# Substitutions in a minibinder against an Escherichia albertii DUF4431 protein

A phenylalanine stands out on the target, a DUF4431 domain-containing protein from Escherichia albertii. It lies on a strand, in a site that mixes acidic side chains with hydrophobic loop residues. Every structure and binding change here is computed by a model of the interface, and none is measured.

Target sequence: MAASPGEGYWNGSLHHDPLFSTTLAKVALQREQRCAREGDTLSVTGLLHQKGEGKSAYWIITPDKPLFCVRDVDTRGRNWNRQLQLVLTADERSALRYLLDKSVVVGGDLFLALGDMHHTPLLLDNIFILT

Starting binder, 81 residues: GPPPLTQEQKKELYELLVEEGEKQVKAGVRNLEELVDIAMRFVARRGIRVSRKLLKKILKLALKYLLEKYGDRRYYDIISQ

A model of the two together, with the target as the first chain:
Amino acid sequence: MAASPGEGYWNGSLHHDPLFSTTLAKVALQREQRCAREGDTLSVTGLLHQKGEGKSAYWIITPDKPLFCVRDVDTRGRNWNRQLQLVLTADERSALRYLLDKSVVVGGDLFLALGDMHHTPLLLDNIFILT
Amino acid sequence: GPPPLTQEQKKELYELLVEEGEKQVKAGVRNLEELVDIAMRFVARRGIRVSRKLLKKILKLALKYLLEKYGDRRYYDIISQ
């Protein structure tokens, strides 16, 4: 999730200054939004799914708002940011099964795919649930 | 300073840490910070320059792979520290 939480300086101060909040808020947001990079802890809202079955099963989140840019990822494929695999242990999948096929807010550390078990170009590791 | 690792170098590092992590756990290592220390020395001997923070993160991914591959709770116990 690239968007900031909606409760800080952005929501309070900028929307009460029509000229300043519209134009300068867009510029400030663009200047503060940089490409995400490996190691960033992100919050992502989206639909939680299981892909595959049995030993080949893995879990993804499909973000409501895909990441705009990520450093060092190949963006030429049309689906590079549409799904993020969640790196979960079997115990974590058991504990989180009740959330499958629901919209969730998850936090996690961003990584690019490293090995055979990584099925999407972008991963989230060290998962925690925010809702 | 030295350039950041390329994605191909990170994939190679990940594969090395899968192998070294398995070796060290079989040899009796059970403490995460000790395993990270061993891994730091291992990669330094190979001329790989990586921050401890990044190496620890890649190592934990490698241990999760080993956990899923073998079902061995020793990997889980280390990851959870």
């Amino acid at each position: 999730m690239a968007a900031s939480p909606g409760e800080g300086y952005w929501n309070g101060s900028l929307h009460h200054d029509p000229l300043f909040s519209t134009t300068l808020a867009k510029v400030a947001l663009q200047r503060e939004q940089r490409c995400a990079r490996e190691g960033d802890t992100l919050s992502v809202t989206g639909l939680l799914h299981q892909k595959g079955e049995g030993k080949s099963a893995y879990w993804i989140i499909t973000p409501d708002k895909p990441l705009f840019c990520v450093r060092d990822v190949d963006t030429r494929g049309r689906n590079w940011n549409r799904q993020l695999q969640l790196v979960l242990t079997a115990d974590e999948r058991s504990a989180l099964r009740y959330l499958l096929d629901k919209s969730v807010v998850v936090g996690g550390d961003l990584f690019l795919a490293l090995g055979d078990m990584h099925h999407t170009p972008l991963l989230l590791d060290n998962i925690f649930i925010l809702t | 300073g030295p350039p950041p690792l390329t994605q191909e170098q990170k994939k190679e590092l990940y594969e090395l840490l899968v192998e070294e992590g398995e070796k060290q756990v079989k040899a009796g290592v059970r403490n995460l910070e000790e395993l990270v220390d061993i891994a730091m020395r291992f990669v330094a001997r190979r001329g790989i320059r990586v921050s401890r923070k990044l190496l620890k993160k890649i190592l934990k991914l490698a241990l999760k792979y080993l956990l899923e591959k073998y079902g061995d709770r020793r990997y889980y116990d280390i990851i959870s520290q």

Binder helices 1 and 3 supply most of the initial contacts. Each candidate is made from the incumbent, the best design so far, and its substitutions carry forward only if it takes over.

## L to H at position 61

Binder L61, in helix 3, packs against target V87, F111 and D125. The thing to know about this substitution is that it weakens the predicted interaction. Histidine keeps those neighbours and hydrogen bonds to D125, but binder K10 and L67 lose packing elsewhere. The new bond may not repay those losses.

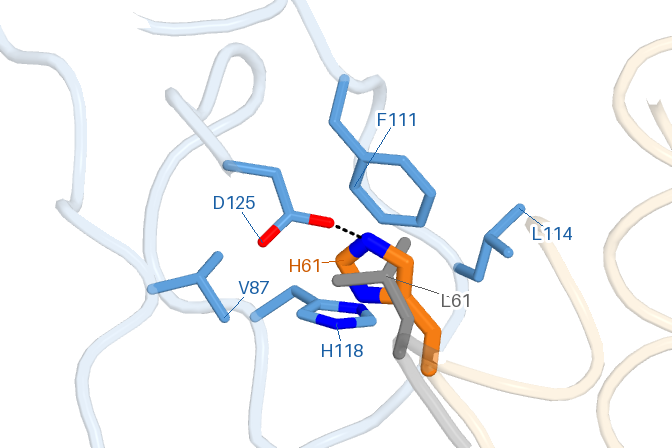
L to H at position 61 near target V87, F111 and D125, with the old side chain gray, the new one orange and target residues blue. Throughout, dashed lines are the polar contacts of just the one model drawn; the text follows the consensus of the predictions, so the two can differ.

## Y to V at position 14, K to Y at 64, Y to T at 76

Binder Y14, in helix 1, rests on target L114, G115 and H118. K64, in helix 3, touches target V87 and forms a salt bridge with D125, while Y76, in helix 4, grazes target D91. Annotation for this candidate: strongly affinity-reducing, as predicted. No reliable binding arrangement emerges. Lost aromatic surface and lost charge are both plausible causes.

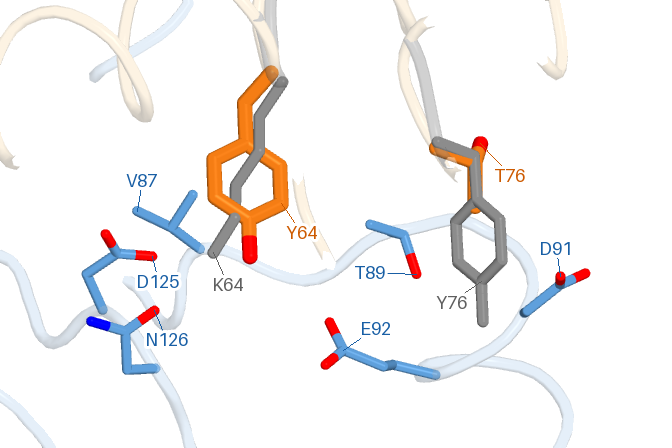
K to Y at 64 and Y to T at 76, overlaid on the earlier pose, near target V87, D91 and D125.

## Y to E at position 14, E to D at 15, L to R at 54

Binder Y14 covers the target loop around L114, E15 brushes target G115, and L54 has no lasting contact. This form of the binder is expected to grip the target far less tightly. The model cannot place it with confidence. Glutamate may be a poor partner for L114, though the substitutions cannot be separated.

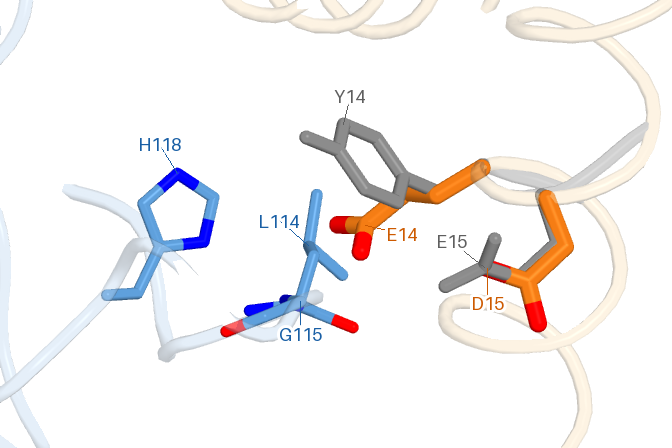
Y to E at 14 and E to D at 15, overlaid on the earlier pose, near target L114, G115 and H118.

## K to E at position 11, K to N at 57, L to A at 61

Binder K11 lies against target L114, K57 pairs with target D109 and touches F111, and L61 also meets F111. With these substitutions in place, predicted binding falls steeply. The pose is uncertain. Shortening both side chains over F111 may leave too little to hold helix 3.

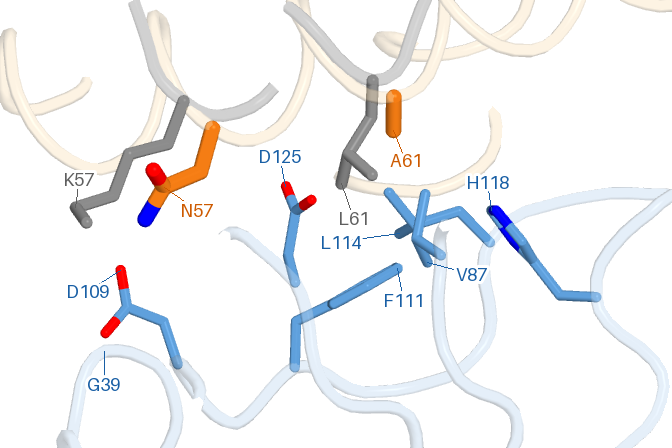
L to A at 61 and K to N at 57, near target V87, D109 and F111.

## K to W at position 64

Binder K64 touches target V87 and pairs with D125. Predicted affinity for this variant goes down sharply. Tryptophan packs on target V87 and L88, and binder K57 takes up a salt bridge with D125, but K57 leaves F111 and L61 leaves V87. The ring seems to fit poorly among its present neighbours.

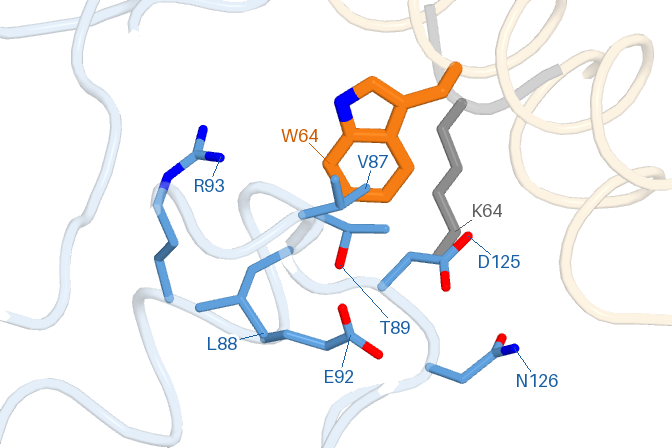
K to W at 64, near target V87, L88 and D125.

## K to L at position 57, L to K at 61, R to L at 73

Binder K57 and R73 form salt bridges with target D109 and D91 respectively, and L61 sits over F111. Introduced into the binder, these substitutions give a predicted affinity that is roughly conserved. Neither new leucine holds a contact, while K61 packs on F111 and pairs with target D125. That pairing may offset the losses, or the old bridges may matter little. The incumbent stays.

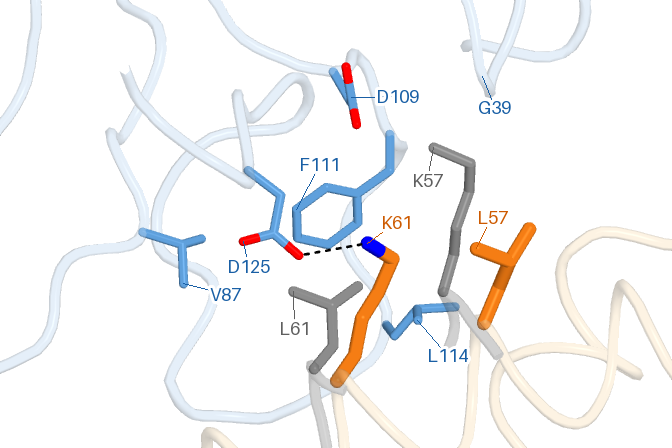
L to K at 61 and K to L at 57, near target D109, F111 and D125.

## K to S at position 10

Binder K10, in helix 1, packs against target E38 and forms a salt bridge with it. The thing to know about this substitution is that it weakens the modelled interaction. Serine only skims target L114, and binder K57 slips off F111. A short, neutral side chain probably cannot replace lysine's reach and charge.

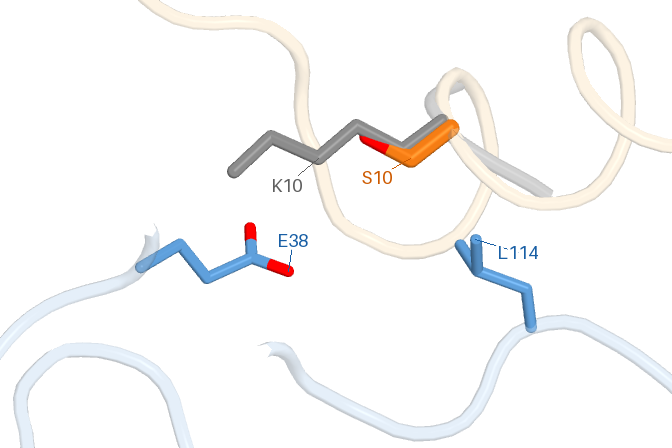
K to S at 10, near target E38 and L114.

## K to I at position 10, K to F at 57, L to H at 67

Binder K10 and K57 pair with target E38 and D109, and L67 rests on target T89. Annotation for this candidate: predicted to be strongly affinity-reducing. No trustworthy pose is found. Removing positive charge opposite an acidic surface may contribute.

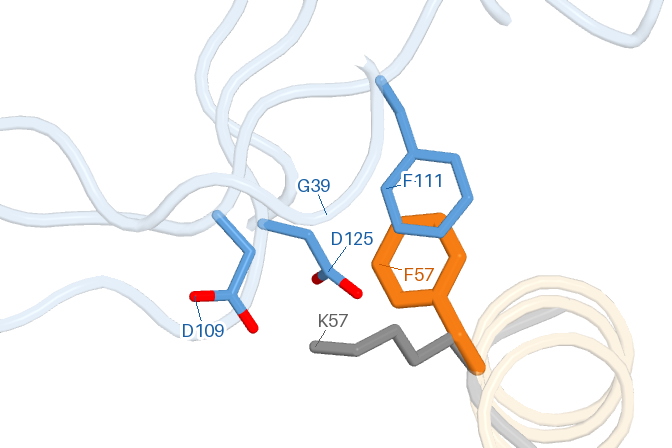
K to F at 57, overlaid on the earlier pose, near target D109, F111 and D125.

## L to F at position 61

Binder L61 sits among target V87, F111 and D125. The phenylalanine form is predicted to grip the target much less tightly. Its ring meets F111, L114 and D125 but leaves V87, and binder E68 loses its hydrogen bond to the backbone of target A90. A bulky ring with no polar group to offer D125 may displace the helix.

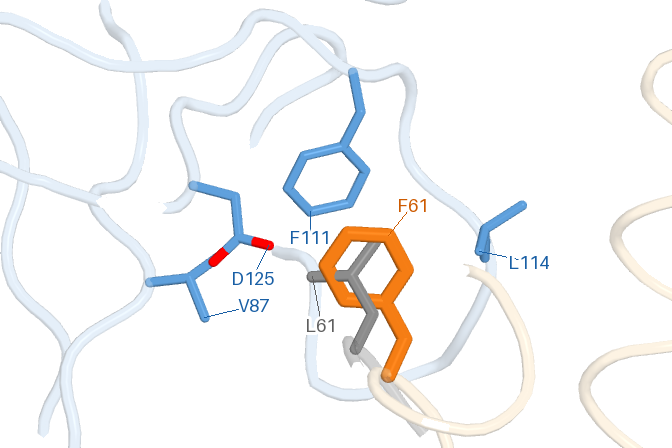
L to F at 61, near target V87, F111, L114 and D125.

## L to N at position 61, Y to M at 65

Binder L61 spans target V87, F111 and D125, and Y65, a turn further along, packs on target M117. With both substitutions in place, computed binding falls a long way. Asparagine touches F111 and hydrogen bonds to D125 but misses V87, while methionine keeps M117. A bond to D125 appears insufficient in itself.

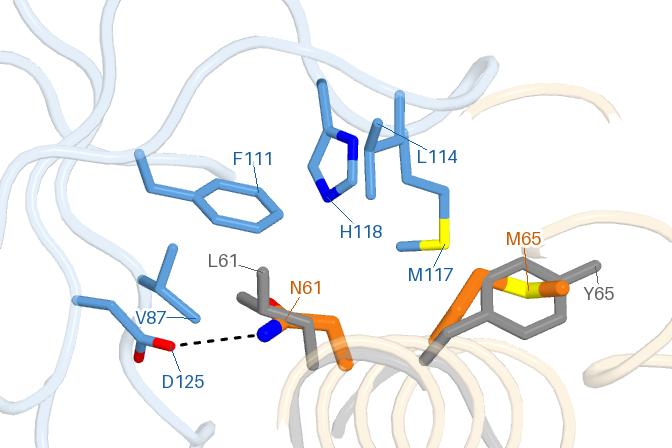
L to N at 61 and Y to M at 65, near target F111, M117 and D125.

## K to Y at position 57

Binder K57 pairs with target D109 and leans on F111. Predicted affinity for this variant stays about the same. Tyrosine keeps the F111 contact without the salt bridge, suggesting that the bridge is dispensable. The starting design remains the incumbent.

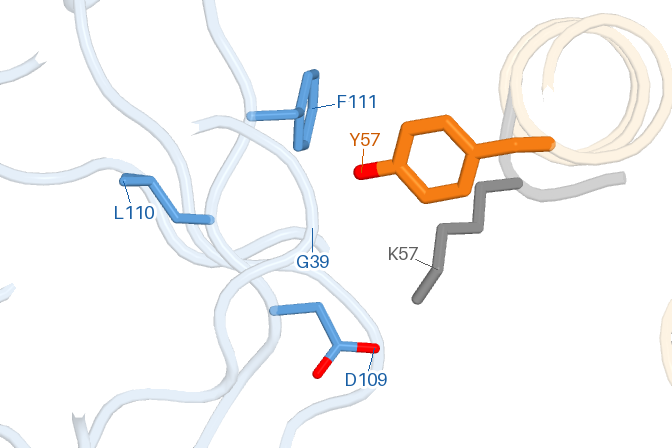
K to Y at 57, near target D109 and F111.

## K to L at position 11, L to D at 61

Binder K11 touches target L114, and L61 lies beside target F111 and D125. Introduced into the binder, this pair gives an expected affinity that is severely compromised. The model settles on no dependable arrangement. Repulsion between the new aspartate and D125 is a likely factor, though it is not isolated.

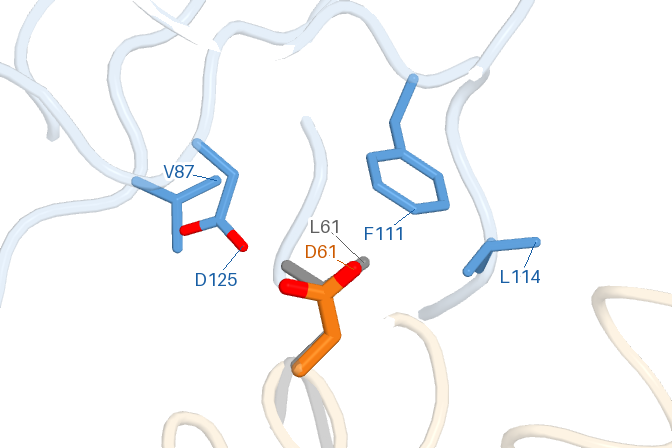
L to D at 61, overlaid on the earlier pose, near target V87, F111 and D125.

## Y to F at position 14, K to R at 57

Binder Y14 covers target L114, G115 and H118, while K57 meets target D109 and F111. The thing to know about this pair is that it strengthens the predicted interaction. F14 keeps the loop contacts and adds target M117. R57 packs on F111 without the D109 bridge, and binder E68 gains target T89. A less polar ring may suit the loop, but neither substitution earns sole credit. This candidate becomes the incumbent.

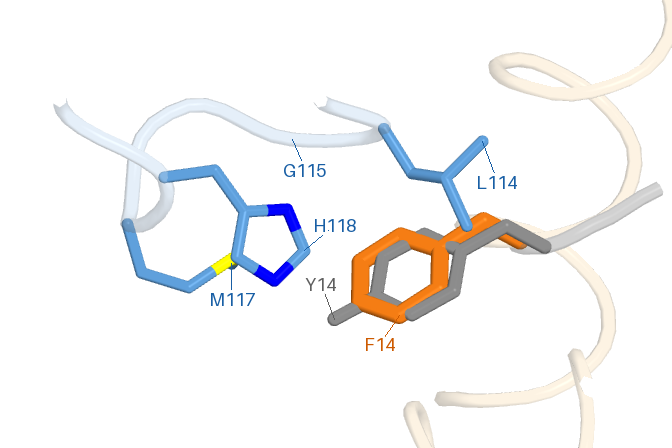
Y to F at 14, near target L114, G115, M117 and H118.

## E to R at position 15, K to W at 64, R to K at 73

In the incumbent, E15 has no lasting contact, K64 bonds to target D125 and N126, and R73 pairs with target D91. Annotation for this candidate: strongly affinity-reducing in the model. Its placement is unresolved. Losing the polar contacts of K64 may be part of the cost.

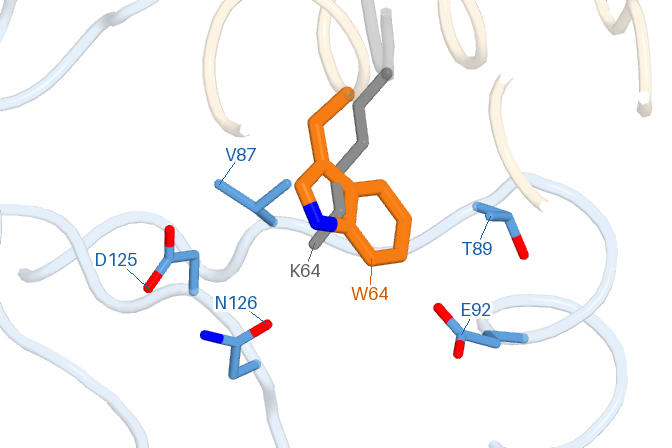
K to W at 64, near target V87, D125 and N126.

## Y to Q at position 65

Binder Y65 packs on target M117. The glutamine form is predicted to grip the target more tightly. Q65 keeps that contact and binder E68 joins it, while F14 leaves M117, R57 leaves F111 and L61 leaves V87. These contacts do not readily explain the gain. The candidate takes over, carrying F14, R57 and Q65.

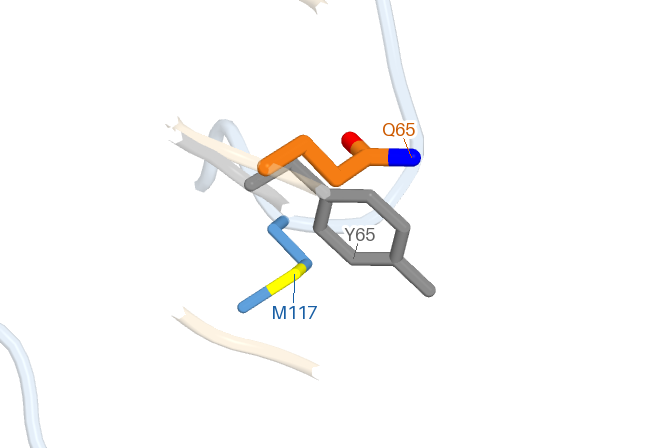
Y to Q at 65, beside target M117.

## K to W at position 64, R to K at 73

Binder K64 bonds to target D125 and N126, and R73 now has no steady partner. With these substitutions in place, predicted binding falls heavily. W64 packs on target V87, L88 and T89, and K73 stays unengaged. Binder R57 picks up D125 and the backbone of target L110, apparently without making up for the lost lysine.

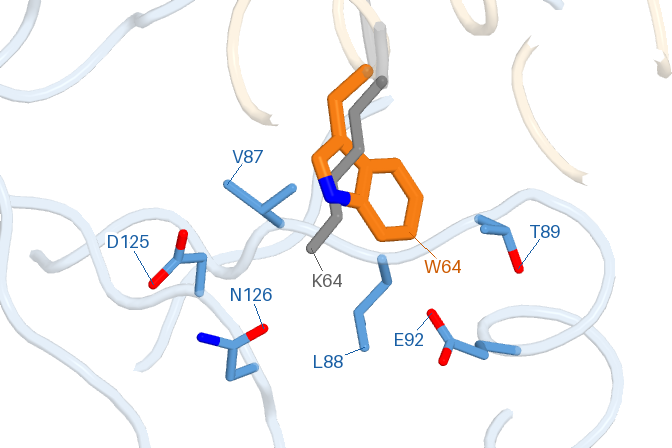
K to W at 64, near target V87, L88, T89 and D125.

## Q to E at position 24, K to W at 64, D to E at 77

Binder Q24 and D77 make no sustained target contact, while K64 engages target D125 and N126. Predicted affinity for this variant goes far down. Neither glutamate finds a partner. W64 lies on target V87 and T89, and binder R57 again turns to D125. Suspicion falls on the tryptophan, the only substitution at the interface.

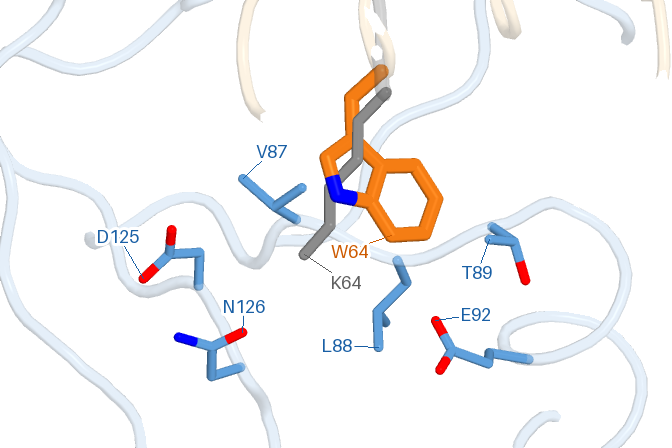
K to W at 64, near target V87, T89 and D125.

## K to W at position 64

Binder K64, with its bonds to target D125 and N126, is this time the only residue changed. Introduced into the binder, tryptophan gives a computed affinity that is badly compromised. It packs on target V87 and L88, while binder R57 reaches D125 and the backbone of D109 and L110. In this setting, nonpolar packing seems a poor trade for lysine's polar bonds.

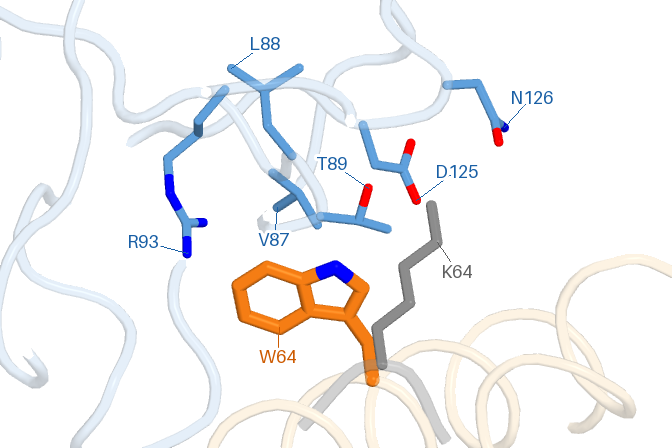
K to W at 64, near target V87, L88, D125 and N126.

## V to E at position 18, L to H at 61, K to W at 64

Binder V18 has no steady contact, L61 packs on target F111 and D125, and K64 bonds to target D125 and N126. The thing to know about this combination is that it strengthens the predicted interaction, and it becomes the incumbent.

The pose shifts. H61 packs among target V87, F111, H118 and D125, hydrogen bonding to the last two. W64 now lies against target V87, M117 and H118 and hydrogen bonds to the backbone of L88. E18 stays unengaged, and binder Q7 loses its bond to the backbone of target A113.

H61 and W64 each lowered predicted affinity when tried alone, so they may depend on each other: histidine could satisfy D125 while tryptophan settles into a new seat. A role for E18 cannot be excluded.

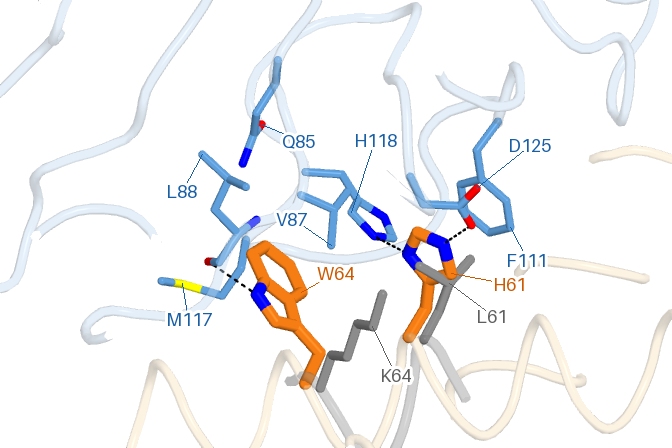
L to H at 61 and K to W at 64, near target V87, L88, M117, H118 and D125.

## The resulting design

The best design overall carries F14, E18, R57, H61, W64 and Q65. Its modelled interface is confident, and it is predicted to bind far better than the start.

Final sequence: GPPPLTQEQKKELFELLEEEGEKQVKAGVRNLEELVDIAMRFVARRGIRVSRKLLKRILKHALWQLLEKYGDRRYYDIISQ

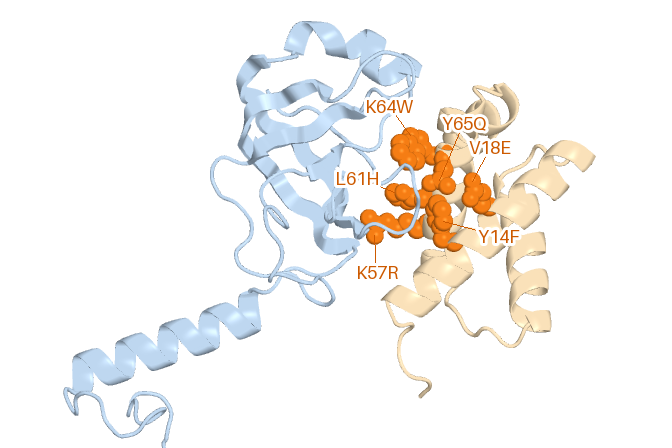
The final complex, with the target pale blue, the binder pale orange and side chains that differ from the start as orange spheres.

## What the target wants

The predictions favor an interface centred on helix 3. Position 61 takes a side chain that packs on target F111 while accommodating D125. At 64, they favor lysine when 61 is leucine, and tryptophan only in the combination with H61 and E18. Position 57 is more tolerant, with the final arginine reaching D125 and the nearby strand backbone. Glutamine suits 65, where it ends up packing on target M117 and hydrogen bonding to the backbone of D116 and M117.

On helix 1, the predictions favor an aromatic ring at 14 over target L114, G115 and H118, and a long, positive side chain at 10 facing E38. Binder E68 and R73 add peripheral salt bridges to target R93 and D91.

They disfavor serine at 10, phenylalanine at 61, and either H61 or W64 introduced alone. Small or acidic residues at 14 and 61 also look unpromising, although that evidence comes only from combined substitutions.